The target is the UPF0250 protein XCC3453 from Xanthomonas campestris pv. campestris.

Target sequence: MEISSDNPDHGFQFPGTFELSAMGTAERGLETELPRLLAATGVELLEESISWKHSSSGKYVSVRIGFRADTREQFDSAHQALREHPEVKWTL

Starting nanobody, numbered sequentially like the target: EVQLVESGGGLVQPGRSLTLSCAASGFTFSDNAMGWYRQAPGKQRELVAAIFDDLTMYADSVKGRFTISRDNAKNSIYLQMNSLRPEDTALYYCAKFRPNNKNLGYESAAEYWGQGTQVTVSS

Here is the predicted structure of the unmutated complex.
Amino acid sequence: MEISSDNPDHGFQFPGTFELSAMGTAERGLETELPRLLAATGVELLEESISWKHSSSGKYVSVRIGFRADTREQFDSAHQALREHPEVKWTL
Amino acid sequence: EVQLVESGGGLVQPGRSLTLSCAASGFTFSDNAMGWYRQAPGKQRELVAAIFDDLTMYADSVKGRFTISRDNAKNSIYLQMNSLRPEDTALYYCAKFRPNNKNLGYESAAEYWGQGTQVTVSS
Repeated sequence: MEISSDNPDHGFQFPGTFELSAMGTAERGLETELPRLLAATGVELLEESISWKHSSSGKYVSVRIGFRADTREQFDSAHQALREHPEVKWTL
Repeated sequence: EVQLVESGGGLVQPGRSLTLSCAASGFTFSDNAMGWYRQAPGKQRELVAAIFDDLTMYADSVKGRFTISRDNAKNSIYLQMNSLRPEDTALYYCAKFRPNNKNLGYESAAEYWGQGTQVTVSS
């Protein structure tokens, strides 16, 4: 079932290589936990593409994760996993 | 009375650059995530870039070409747009995000909008 008709990534081609970003609370282990969550959804992580940056205040971290997805369903599941994490504030 | 006022749009040739500005008032600027969306004729609004504190996020279509920044002393965010292409032609909106809508790719993530500034890249 399609969740949204205004999904901003509706033009993606599959299989393909993608990147998701999440920003959340620092010092919660997001740098290691979020890549593990993505891998658990079945996507193939591009390990060398994983990076993070802390805000200058030290309160927040942004995590970028590159991955390969074979289907739209795999991509949507990966994004959902990041979005559902209680310490994640924003995703893209 | 939240106000977001965009400026800096215009007509430019492909390959050129523009800088957009958004002046904000009516809220505690430094505590809020803000960003830029754009809407081409006949299309849905799409995220371009977002910023919170000094952390940034970008749509894939603009990575490496566009840079979002903020100046808390001026209550402003900016969008530096380099290497402009005809497909960047759109009405560009400044947005203030809701704290509870996590997916910035949906326009429902924004709670306040400016009136927009037009960018036209002619080819």

All structures and outcomes here are computed predictions, and none has been checked by experiment.

## Mutant 1: positions 33, 53 and 103

Against the target, the mutant with Ala33 to Arg, Asp53 to Met and Asn103 to His is predicted to bind far worse than the starting design. In CDR2, Asp53 hydrogen-bonds to target Ser55 and Ser57, whereas methionine only rests against target Tyr60. Arg33 stays on target Trp90, and His103 adds a hydrogen bond to target Arg83. The lost serine bonds are a plausible cost, though no replacement is isolated.

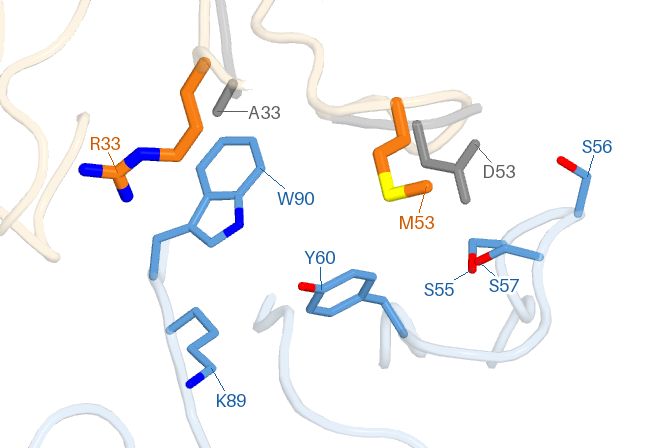
Asp53 to Met and Ala33 to Arg, old side chains gray and new ones orange, with target residues including Ser55, Ser57, Tyr60 and Trp90 in blue. Dashes in these pictures mark polar contacts in a single prediction; some don't hold up in repeat predictions, and the text doesn't count them.

## Mutant 2: position 57

The predicted verdict on Met57 to Lys in the binder is weaker binding. This CDR2 methionine lies across target strand residues Ser21, Ala22, Met23 and Leu92. Lysine gains a salt bridge to target Glu19 and a hydrogen bond to Ser21, but leaves Ala22 and Met23, and the binder shifts. The polar gains apparently do not repay the lost packing.

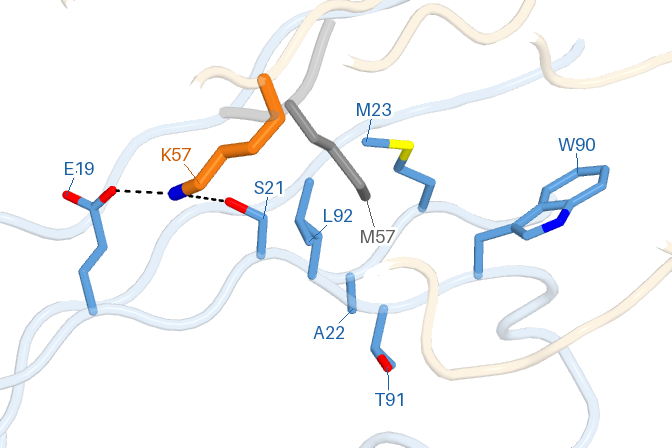
Met57 to Lys, with target Glu19, Ser21, Ala22, Met23 and Leu92.

## Mutant 3: position 53

For Asp53 to Glu, the computed change in binding is an increase. Glutamate keeps the hydrogen bonds to target Ser55 and Ser57 and also reaches target Tyr60, although binder Phe52 loses contact with target Met23. The extra methylene probably adds packing while preserving the carboxylate that suits the serine hydroxyls. This becomes the best design so far.

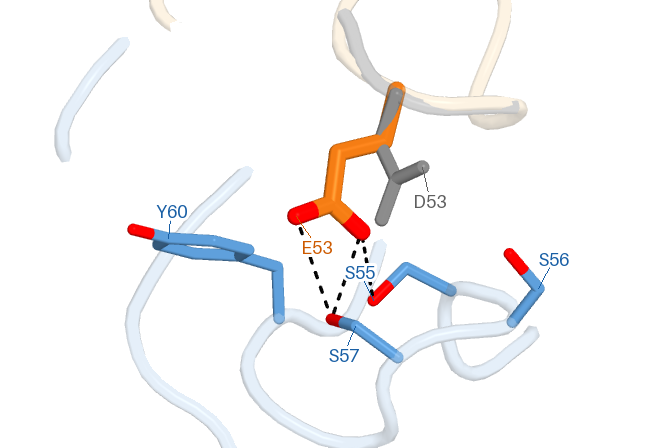
Asp53 to Glu, with target Ser55, Ser56, Ser57 and Tyr60.

## Mutant 4: positions 53, 102 and 106

With Glu53 to Pro, Lys102 to Gly and Tyr106 to Asp, the nanobody is modelled as a far worse binder than the best design so far. No reliable pose emerges, so only the old contacts can be read. Proline cannot make Glu53's bonds to the target serines. Glycine removes the CDR3 lysine side chain that hydrogen-bonds to the backbone of target Arg83, His85 and Val88. The Tyr106 ring, previously against target Asn7 and Pro8, also goes.

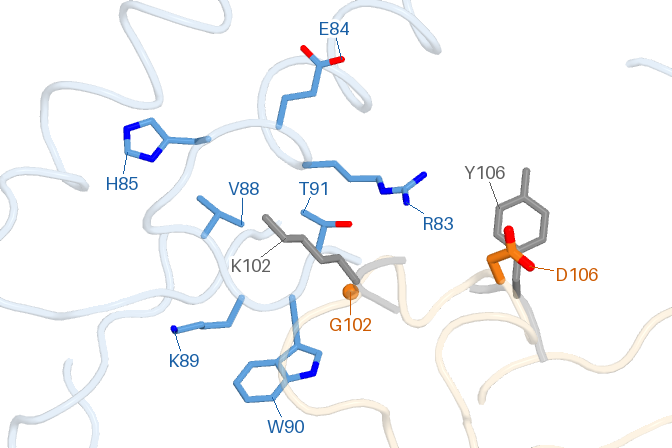
Lys102 to Gly and Tyr106 to Asp, with target Arg83, His85, Val88 and Thr91.

## Mutant 5: positions 53 and 102

The computed verdict on Glu53 to Pro and Lys102 to Gly is much weaker binding. The placement is again uncertain, so this pair does severe damage even with Tyr106 intact. Losing two hydrogen-bonding anchors is a likely reason, and proline and glycine may also disturb the loop shapes.

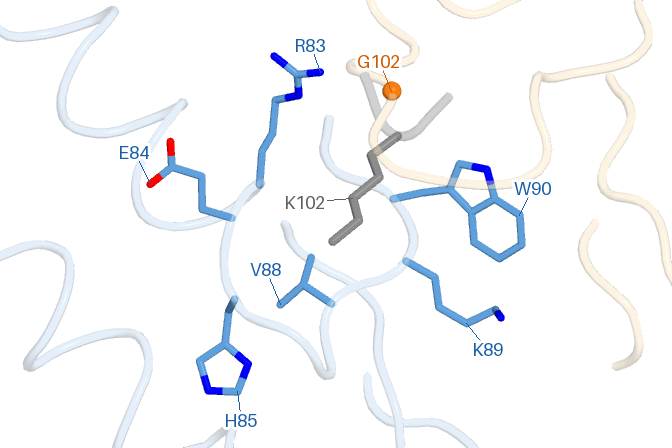
Lys102 to Gly, with target Arg83, His85, Val88 and Lys89.

## Mutant 6: positions 55, 102 and 105

For Leu55 to Tyr, Lys102 to Leu and Gly105 to His, predicted binding shows a large decrease. Leu55 nestles among target Met23, Lys53, Ser55, Tyr60, Val61 and Ser62; tyrosine keeps only Met23 and Ser62, hydrogen-bonding to the latter. Leu102 retains backbone pairing with target Thr91 but has no amine for lysine's three hydrogen bonds. His105 meets target Leu92, and the pose moves. The losses at 55 and 102 could both contribute.

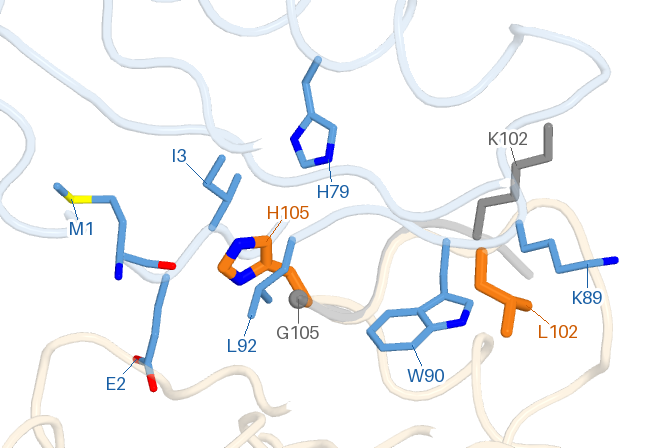
Lys102 to Leu and Gly105 to His, with target Lys89, Trp90 and Leu92.

## Mutant 7: positions 54, 101 and 106

The mutant carrying Asp54 to His, Asn101 to Leu and Tyr106 to Thr is expected to bind the target far less well. Asp54 sits against target Ser55 and Ser56 and bonds to the Ser56 backbone, while histidine only grazes that loop. In a shifted pose, Leu101 gains a backbone hydrogen bond to target Trp90, and Thr106 holds no lasting contact. The loosened serine loop is a reasonable suspect.

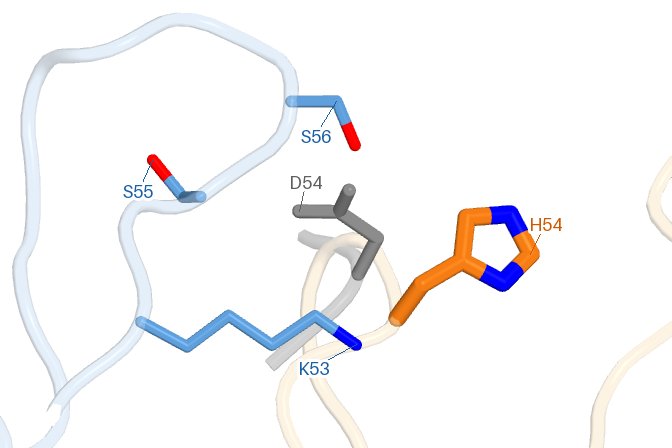
Asp54 to His, with target Lys53, Ser55 and Ser56.

## Mutant 8: positions 57 and 98

The verdict on Met57 to Arg and Arg98 to Val is that modelled binding worsens greatly. Arg57 pairs with target Glu19 but gives up target Ala22 and Met23. As the binder moves, its Lys63 loses a salt bridge to that same glutamate, and its Asp60 brings a like charge close. Val98 also lacks Arg98's backbone bond to target Trp90. The new salt bridge seems merely to displace an existing one.

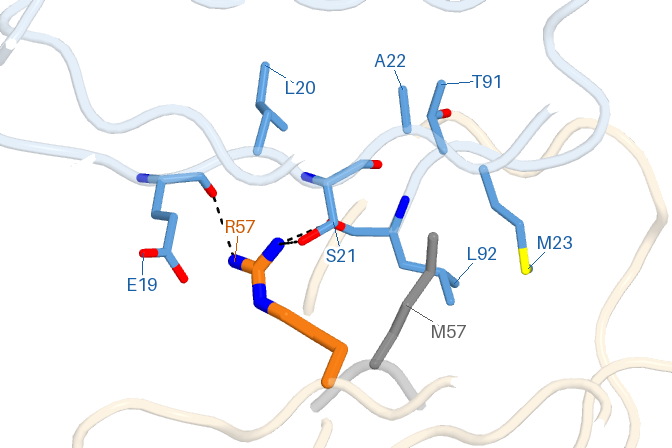
Met57 to Arg, with target Glu19, Ser21, Ala22, Met23 and Leu92.

## Mutant 9: position 103

For Asn103 to Phe, the predicted change in binding is a decrease. Asparagine only brushes target His79, Arg83 and Thr91, while phenylalanine presses against target Arg83 and Leu92. Packing increases, so the contacts do not explain the result.

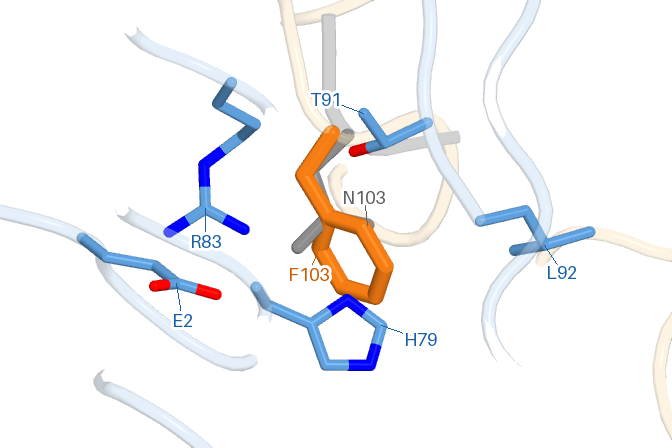
Asn103 to Phe, with target His79, Arg83, Thr91 and Leu92.

## Mutant 10: positions 55 and 103

Against the target, Leu55 to Gln with Asn103 to Trp gives a far worse predicted binder. Glutamine hydrogen-bonds to target Ser62 and the Lys53 backbone but loses leucine's packing with target Tyr60 and Val61. Tryptophan covers target His79, Arg83, Thr91 and Leu92. A polar group may be costly in leucine's snug site, and mutant 9 suggests that an aromatic at 103 could hurt too.

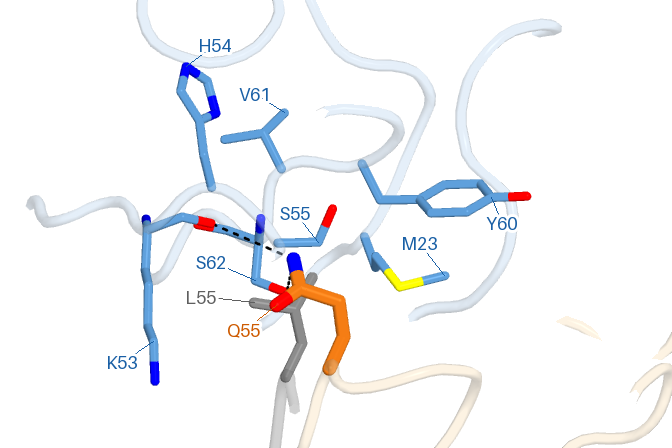
Leu55 to Gln, with target Met23, Lys53, Tyr60, Val61 and Ser62.

## Mutant 11: position 57

The computed verdict on Met57 to Lys, now alongside Glu53, is much weaker binding. Lysine hydrogen-bonds to target Ser21 and still touches Leu92, but drops methionine's contacts with target Ala22, Met23 and Thr91. No salt bridge forms this time, and lost nonpolar coverage again looks responsible.

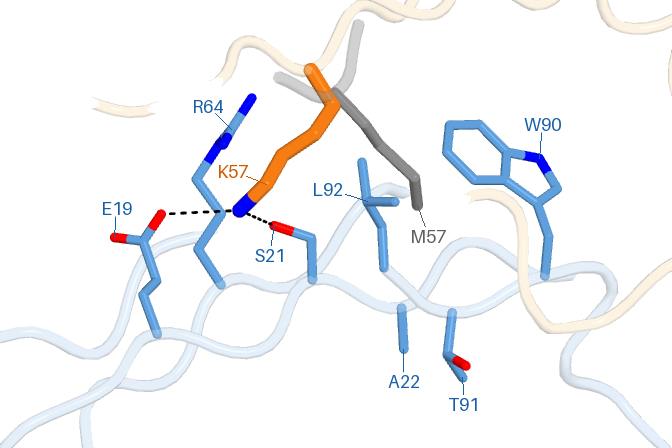
Met57 to Lys, with target Ser21, Ala22, Thr91 and Leu92.

## Mutant 12: position 106

For Tyr106 to Asp, predicted binding shows essentially no change. Tyrosine leans on target Asn7 and Pro8, while aspartate finds no stable partner. This contact near the target's N-terminus therefore appears dispensable. The best design so far keeps Tyr106.

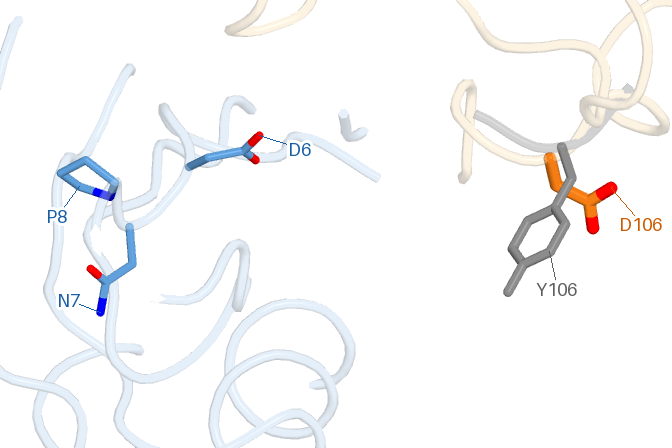
Tyr106 to Asp, with target Asp6, Asn7 and Pro8.

## Mutant 13: positions 54 and 98

With Asp54 to Gly and Arg98 to Glu, the nanobody is predicted to bind far worse than the best design so far. Glycine gives up the hold on target Ser55 and Ser56, and Glu98 loses the backbone bond to target Trp90. These losses echo mutants 7 and 8, but neither position is changed alone, so their shares remain unclear.

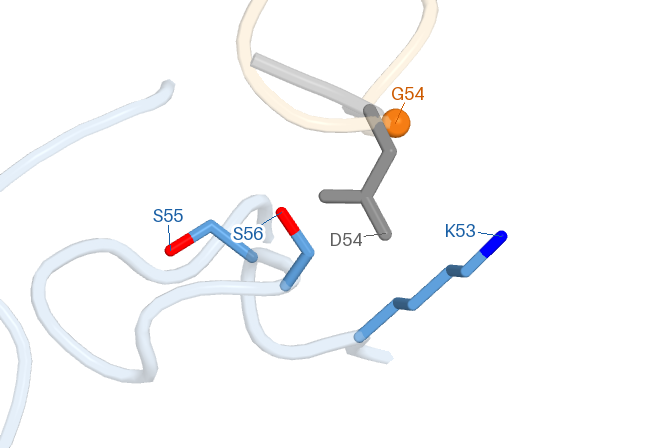
Asp54 to Gly, with target Lys53, Ser55 and Ser56.

## Mutant 14: positions 33 and 101

The predicted verdict on Ala33 to Met and Asn101 to Tyr is improved binding. In CDR1, alanine touches only target Trp90, while methionine also reaches target Met23. Tyr101, like asparagine, makes only glancing contact. Binder Glu53 and Asp54 gain hydrogen bonds to target Ser57 and Lys53, respectively. Fuller nonpolar packing and a better-seated CDR2 may both help, though neither replacement can be credited alone. Both are carried forward.

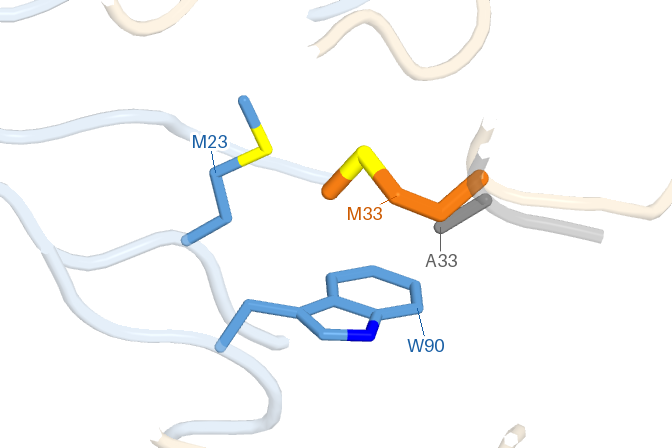
Ala33 to Met, with target Met23 and Trp90.

## Mutant 15: position 57

For Met57 to Lys in this new background, computed binding shows a large decrease. Lysine bonds to target Glu19 and Ser21 at the expense of target Ala22, Met23 and Thr91. The pose shifts, CDR2 loses backbone bonds to target Lys53 and Arg64, and binder Lys63 approaches the like-charged Arg64. With or without a salt bridge, lysine seems a poor substitute for methionine's packing.

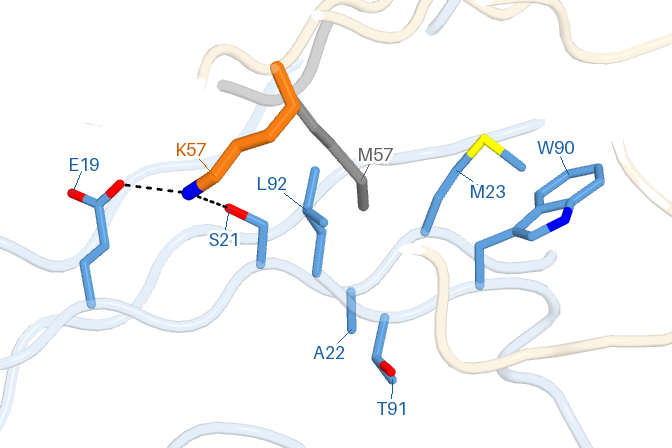
Met57 to Lys, with target Glu19, Ser21, Ala22, Met23 and Thr91.

## Mutant 16: positions 55 and 56

The mutant with Leu55 to Val and Thr56 to Asp is modelled as a far worse binder of the target. Valine keeps target Met23, Lys53 and Ser55 but no longer reaches Tyr60, Val61 or Ser62. Asp56 preserves threonine's backbone bond to target Arg64 and adds a salt bridge. The shorter valine probably underfills the site, although a cost from aspartate cannot be excluded.

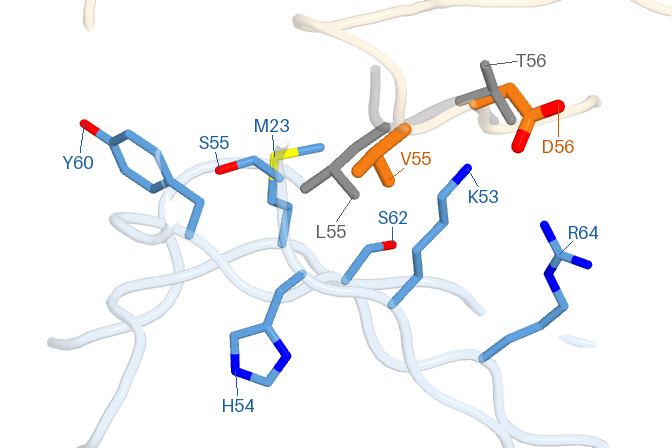
Leu55 to Val and Thr56 to Asp, with target Met23, Tyr60, Ser62 and Arg64.

## Mutant 17: position 104

The computed verdict on Leu104 to Trp in the binder is greatly weakened binding. Leucine lies against target Trp90 while its backbone pairs with target Thr91. Tryptophan loses both interactions and instead contacts target Leu20, His79 and Thr91, with a hydrogen bond to His79. The binder moves, and its Lys102 loses packing with target Val88 and Lys89. The indole is likely too bulky to let CDR3 stay aligned with the target strand.

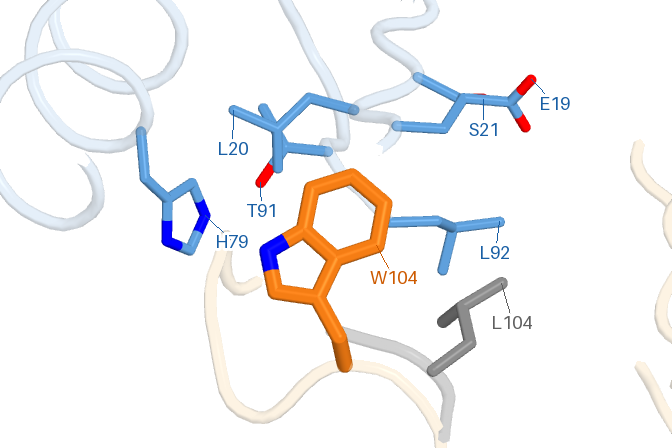
Leu104 to Trp, the old binder laid onto the new pose, with target Leu20, His79 and Thr91.

## Mutant 18: positions 97, 101 and 106

For Phe97 to Val, Tyr101 to Gly and Tyr106 to Asp, the predicted change in binding is an increase. Valine meets target Trp90, whereas phenylalanine has no consistent contact. Position 101 remains marginal, and Asp106 loses a faint contact with target Asp6. The backbones of binder Arg98 and Lys102 gain hydrogen bonds to target Trp90 and Lys89, respectively, though Lys102 sheds some packing. Smaller side chains may let CDR3 settle more closely. Mutant 12 suggests that Asp106 contributes little, but all three replacements are carried forward.

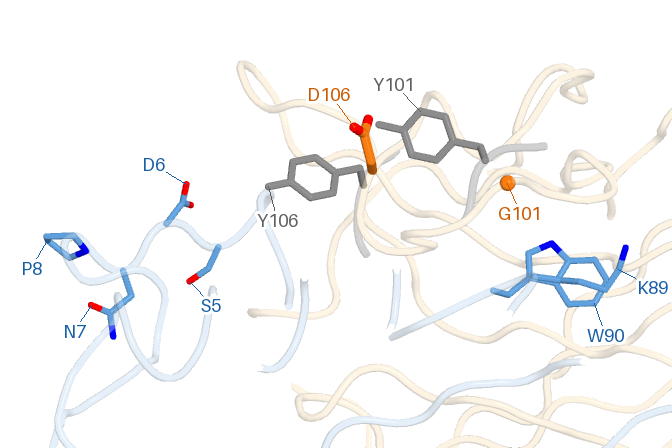
Tyr101 to Gly and Tyr106 to Asp, with target Asp6, Lys89 and Trp90.

## Mutant 19: positions 33 and 59

With Met33 to Ala and Ala59 to Asn, the nanobody is predicted to bind about as well as the best design so far. Ala33 keeps target Trp90 but loses target Met23, position 59 only skims target Leu92 either way, and binder Thr56 loses its bond to target Arg64. Met33 thus seems inessential here, unless Asn59 compensates. Neither replacement is kept.

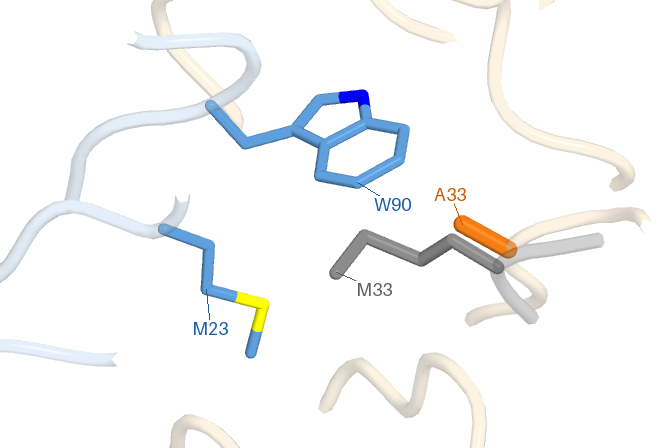
Met33 to Ala, with target Met23 and Trp90.

## The overall best design

Mutant 18 is the overall best, with a confidently modelled interface and far better predicted binding than the start. Its net replacements are Ala33 to Met, Asp53 to Glu, Phe97 to Val, Asn101 to Gly and Tyr106 to Asp.

Final sequence: EVQLVESGGGLVQPGRSLTLSCAASGFTFSDNMMGWYRQAPGKQRELVAAIFEDLTMYADSVKGRFTISRDNAKNSIYLQMNSLRPEDTALYYCAKVRPNGKNLGDESAAEYWGQGTQVTVSS

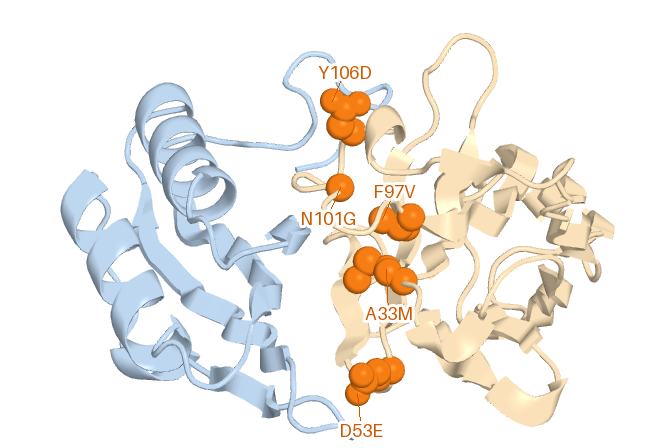
The whole final complex, with the target pale blue, the binder pale orange and the side chains that differ from the start as orange spheres.

## What this target wants from a binder

In CDR2, the predictions favor acidic side chains facing the target's Ser55 to Ser57 loop: glutamate ahead of aspartate at 53, and probably aspartate at 54. Beside them, they favor well-fitted nonpolar residues, with Leu55 reaching target Tyr60 to Ser62 and Met57 covering target Ser21 to Met23 and Leu92. Binder Lys63 already supplies a partner for target Glu19.

In CDR3, they favor backbone pairing with target Lys89 and Thr91, a lysine at 102 to bond with the target backbone, and leucine at 104 against target Trp90. Binder Met33, Phe52 and Val97 also surround that tryptophan, and the Arg98 backbone bonds to it. Smaller residues at 97 and 101 are supported only in combination, while 106, and perhaps 33, allow some freedom.

The predictions disfavor positive charge at 57 and bulky aromatics at 103 or 104, even when these add contacts. On the evidence of combined replacements, they also argue against removing the acids at 53 and 54, replacing Arg98 or Lys102, or making 55 shorter, larger or polar.